Mutating an antibody Fv against an HTH tetR-type protein

The target was an HTH tetR-type domain-containing protein from Pseudomonadota: MARYSPDHKEKTRNAIIEASAARMRVGGLDAVGVAGIMAECGLTHGGFYAHFASREALLVAAIERLFDKAIDGIARSQEKYGETALSRYVDFYLSPRHRDDLAIGCPIPVLAADISRAGGEVKLAFDKGLDRLADQLGQAMPQAASRSAAKKAALALLGEMAGVLGLSRAMGDQKQSAELLSGKRKALAI

The starting Fv, numbered sequentially along each chain, was: VH: EVQLQQSGTVLARPGASVKMSCEASGYTFTKYVIHWLKKRPGQGLEWIGTINPSSGYTSYNQRFKGKAKLTAVTSTSTAYMELSSLTNEDSAVYYCTREAPLLTPGRFFKYWGQGTTLTVSS VL: DIQMTQTTSSLSASLGDRVTISCRASQDIYDFLTWYQQKPDGTVKLLIYYADVLASGVPSRFSGSGSGTDYSLTISNLEQEDVANYFCQQTINDLWTFGGGTKLEIK

All structures and binding outcomes here were computed, not measured.

The first step, VH Lys31→Arg with VH Val33→Ile, likely left binding about the same, according to the model. Arginine kept lysine's salt bridge, packing and backbone hydrogen bond with target Glu83, and isoleucine rested on target Tyr81 as valine had. The starting design remained the baseline.

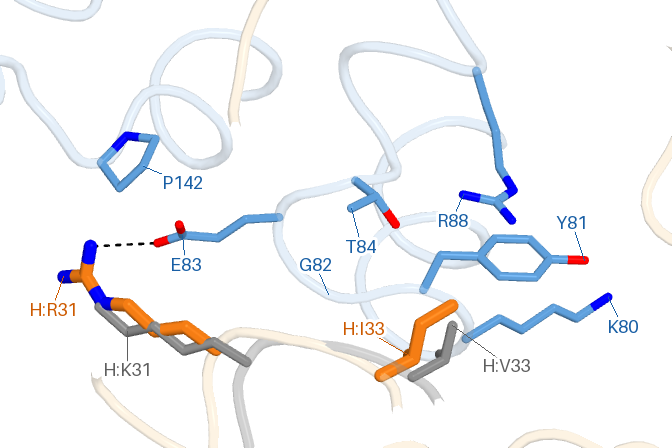
VH Lys31→Arg and Val33→Ile near target Tyr81 and Glu83, with old side chains gray, new ones orange and target residues blue. In every panel, a dashed line is a polar contact in that particular model; the text follows the consensus of the predictions, so the two can differ.

Applied to the baseline, VH Leu103→Tyr with VL Asp94→Gln strongly disfavored predicted binding. The leucine had packed against target Leu86, while the aspartate hydrogen-bonded to target Tyr81 and paired with Arg88. The variant could not be placed reliably and was dropped. Added bulk, lost charge or both could have been responsible.

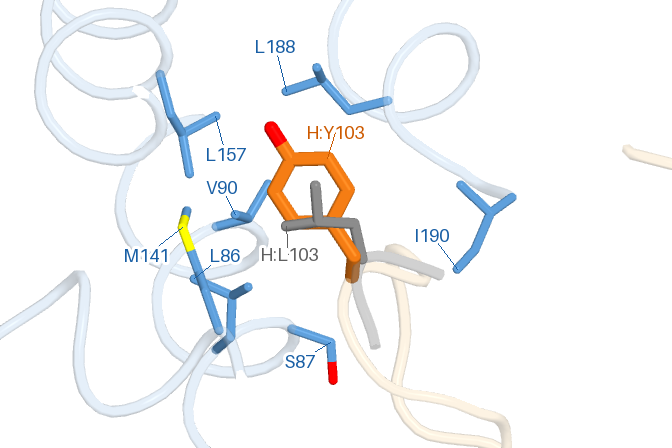
VH Leu103→Tyr near target Leu86, Val90 and Leu188.

With VH Thr104→Pro, the Fv was expected to bind much like the baseline, which stood. Both residues only grazed target Ala189 from CDR-H3. A backbone hydrogen bond from VH Gly106 to target Asp91 disappeared at no evident cost.

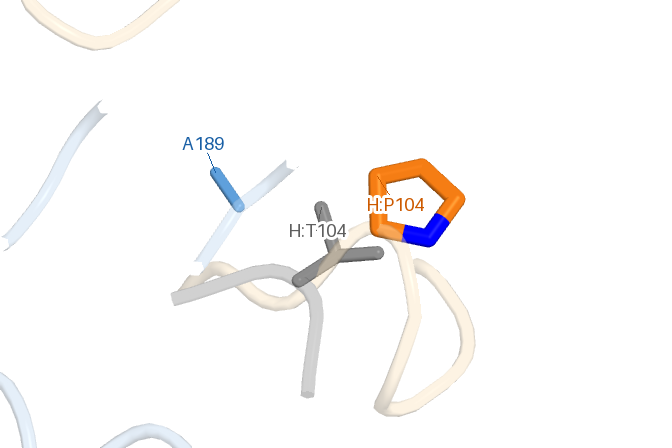
VH Thr104→Pro beside target Ala189.

For VL Phe32→Leu, the computed result was a loss of binding, so phenylalanine stayed. Its ring in CDR-L1 had lain against target Asp91 and Arg185, whereas leucine only brushed Arg185. The smaller side chain probably could not cover the same surface.

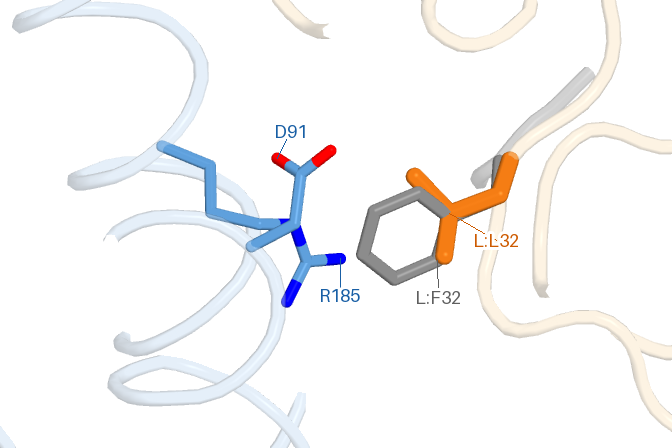
VL Phe32→Leu beside target Asp91 and Arg185.

According to the prediction, VH Tyr32→His bound about as well as the baseline and was not kept. This CDR-H1 position exchanged packing against target Glu83 and Thr84 for a hydrogen bond to Glu83, apparently an even trade.

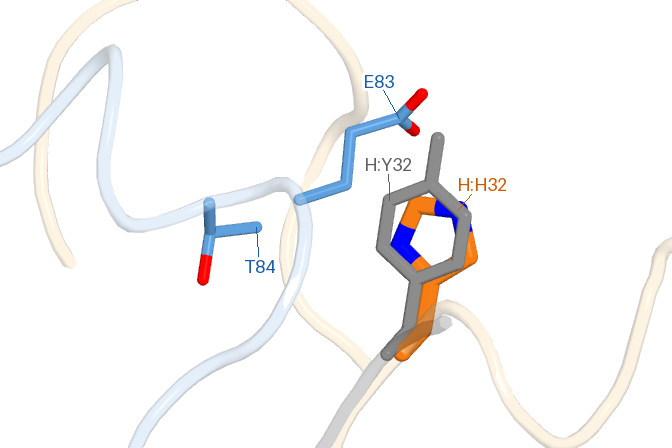
VH Tyr32→His beside target Glu83 and Thr84.

Next came VH Asn52→Gln, and its modelled consequence was a large loss of binding. From CDR-H2, asparagine had hydrogen-bonded to the backbone of target Glu79 and Lys80. Glutamine gave no dependable complex and was discarded. Its extra methylene may have pushed the same amide out of register with that backbone.

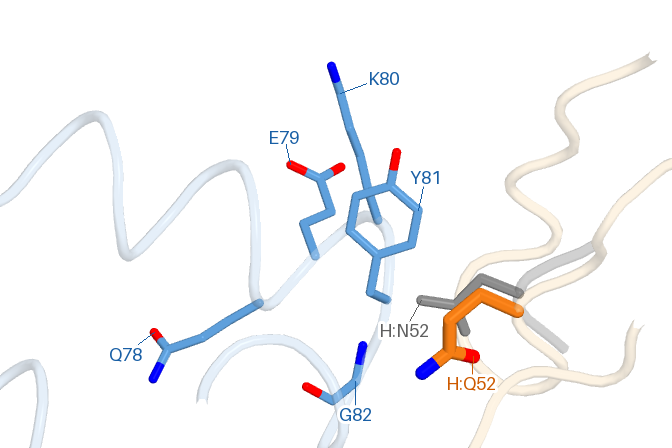
VH Asn52→Gln near target Glu79, Lys80 and Tyr81.

From what the model said, VH Gly106→Tyr likely weakened binding severely, and glycine stayed. Its backbone had hydrogen-bonded to target Asp91, while the variant's placement was uncertain. A large ring plausibly did not fit where CDR-H3 ran so close to the target.

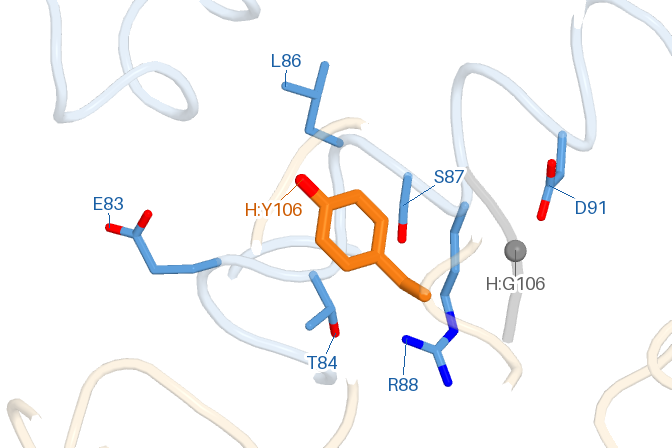
VH Gly106→Tyr, overlaid on the baseline pose, near target Ser87, Arg88 and Asp91.

Introduced into the baseline, VH Leu102→Asn favored predicted binding. Leucine had packed against target Pro142. Asparagine kept that contact, reached target Leu86 and hydrogen-bonded to the backbone of target Glu83 and Ala140, suggesting that this partly polar spot suited leucine less well. The variant became the baseline.

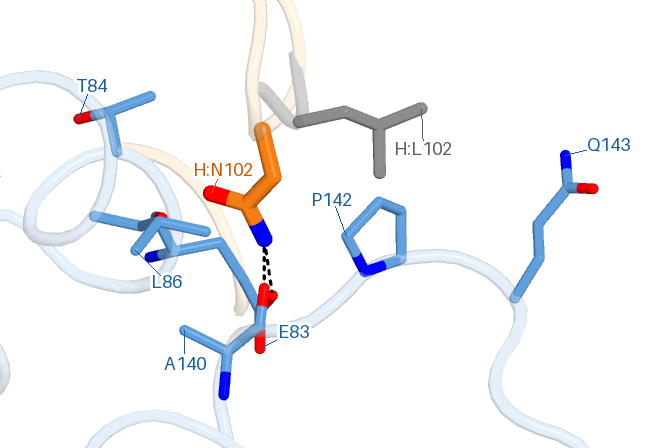
VH Leu102→Asn among target Glu83, Leu86, Ala140 and Pro142.

With VH Asn102→Gly and VH Phe109→Pro together, the Fv was predicted to bind more tightly still, and both were carried forward. Glycine gave up asparagine's hydrogen bonds and only skimmed target Ser87, and neither residue at VH 109 held a steady target contact. VH Leu103, however, gained packing against target Ser87, Val90 and Leu188. Elsewhere, VH Tyr32 lost its packing with target Glu83, VH Pro105 with target Ala189, and VH Arg107 lost a salt bridge to target Asp91. CDR-H3 may have settled into a better shape, though neither mutation could be credited alone.

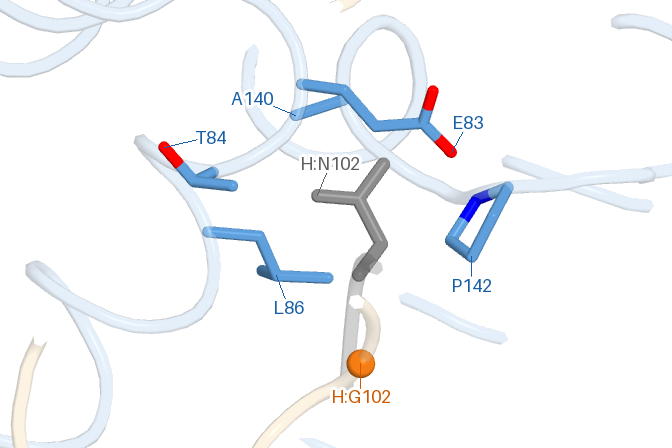
VH Asn102→Gly near target Glu83, Leu86, Ala140 and Pro142.

For VH Tyr57→Phe with VL Tyr30→Arg, computed binding fell far below the baseline, and the pair was dropped. The tyrosines had leaned on target Lys80 and Pro96, respectively. With no trustworthy structure for the variant, it was unclear whether the missing VH hydroxyl or the VL exchange of a ring for a positive charge mattered more.

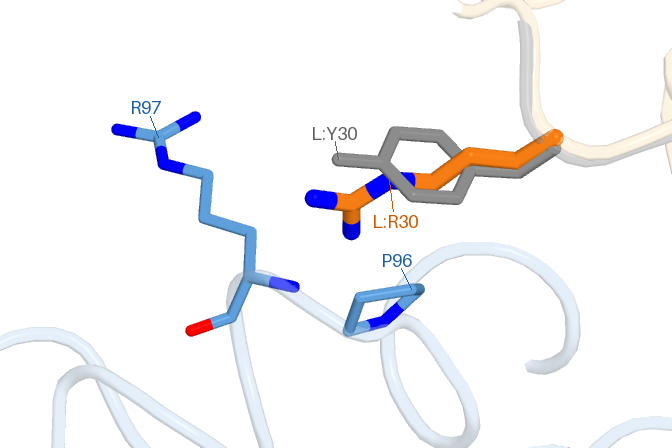
VL Tyr30→Arg, overlaid on the baseline pose, near target Pro96 and Arg97.

The VH Ser55→Arg variant was predicted to bind much as the baseline did and was set aside. Serine in CDR-H2 had touched target Glu79 and hydrogen-bonded to its backbone. Arginine formed a salt bridge with that glutamate instead, which seemingly only repaid what was lost.

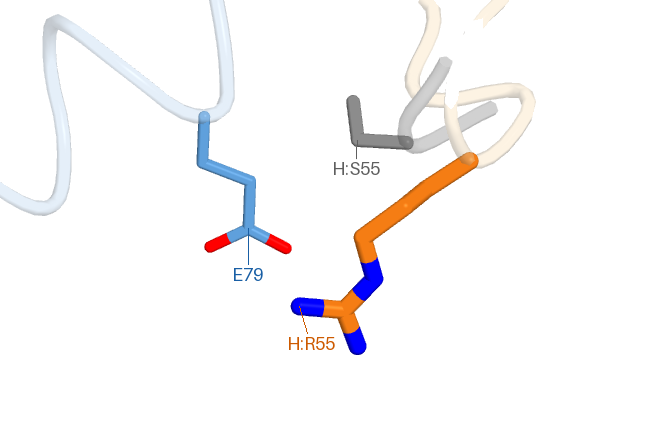
VH Ser55→Arg beside target Glu79.

Then came VH Phe108→Thr, whose modelled consequence was a gain in binding, making it the new baseline. Neither side chain steadily touched the target. VH Tyr32 regained packing against target Glu83, and the backbones of VH Gly106 and VL Tyr30 gained hydrogen bonds to target Ser87 and Arg185, respectively. Meanwhile, VH Leu103 let go of target Ser87 and Val90, and VH Pro105 of target Arg185. The benefit was presumably indirect, through how CDR-H3 sat.

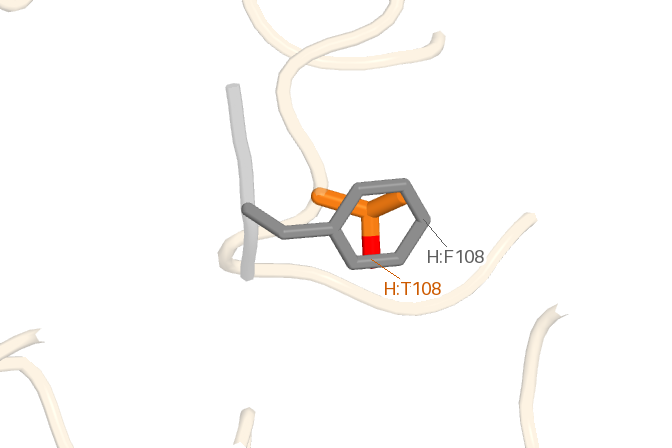
VH Phe108→Thr, with no target residue near enough to draw.

By the model's account, VL Ile92→Gln likely made little difference to binding, and the baseline stood. Neither residue at this CDR-L3 position had a lasting target contact, which fitted the neutral result.

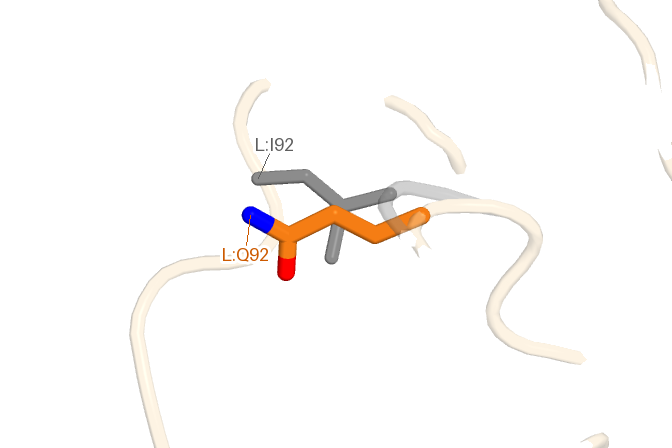
VL Ile92→Gln, with no target residue close enough to show.

Applied to the baseline, VH Lys31→Thr with VL Phe32→Tyr disfavored predicted binding and was not kept. Threonine retained the backbone hydrogen bond and packing with target Glu83 but lost the salt bridge. Tyrosine preserved the ring's packing and added hydrogen bonds to target Arg185 and the Asp91 backbone, while VL Tyr49 bonded to the backbone of target Ala189. However, VH Glu99 lost its hydrogen bond to target Thr84, VL Asp31 its salt bridge to target Lys186, and VL Tyr50 its packing against target Asp91. The losses apparently outweighed the gains, with either mutation a possible cause.

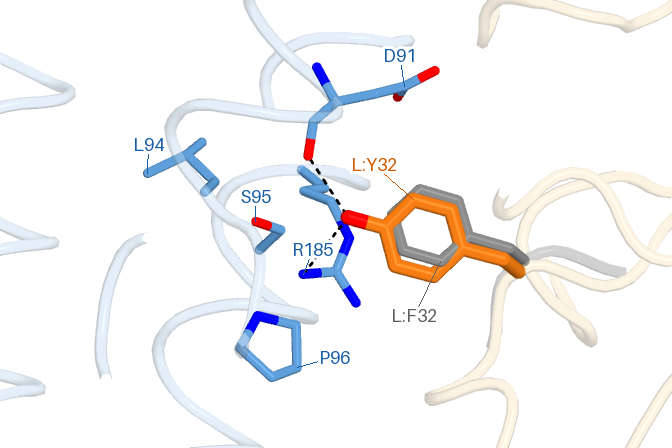
VL Phe32→Tyr near target Asp91, Pro96 and Arg185.

The best design carried VH Leu102→Gly, Phe108→Thr and Phe109→Pro, and was predicted to bind far better than the start, with a confidently modelled interface: VH: EVQLQQSGTVLARPGASVKMSCEASGYTFTKYVIHWLKKRPGQGLEWIGTINPSSGYTSYNQRFKGKAKLTAVTSTSTAYMELSSLTNEDSAVYYCTREAPGLTPGRTPKYWGQGTTLTVSS VL: DIQMTQTTSSLSASLGDRVTISCRASQDIYDFLTWYQQKPDGTVKLLIYYADVLASGVPSRFSGSGSGTDYSLTISNLEQEDVANYFCQQTINDLWTFGGGTKLEIK

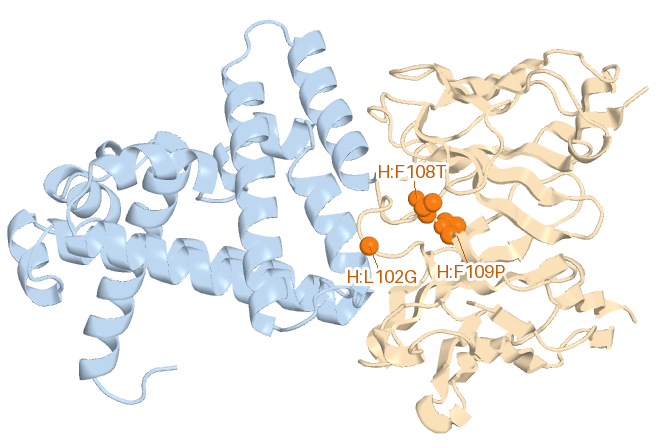
The whole final complex, with the target pale blue, the binder pale orange and side chains differing from the start as orange spheres.

Overall, the predictions favored complementary charges: a positive side chain at VH 31 for target Glu83, acids at VH 99 and VL 94 for target Arg88, and acids at VL 31 and 52 for target Lys186. Aromatic rings supplied packing, with VH Tyr57 on target Lys80, VL Tyr30 on target Pro96, and VL Phe32 and Tyr50 on target Asp91 and Arg185. VH Leu103 met target Leu86 and Leu188 with a matching aliphatic surface. Most of these preferences rested on contacts or paired mutations, while single mutations supported the short amide of VH Asn52, glycine at VH 106 and the ring at VL 32.

The predicted gains all came from smaller residues in CDR-H3, at VH 102, 108 and, as part of a pair, 109, although none held a steady target contact in the end. The model argued against lengthening VH Asn52, putting a large ring at VH 106 or shrinking VL Phe32, and against the paired substitutions tried at VH 103 and VL 94, VH 57 and VL 30, and VH 31 and VL 32.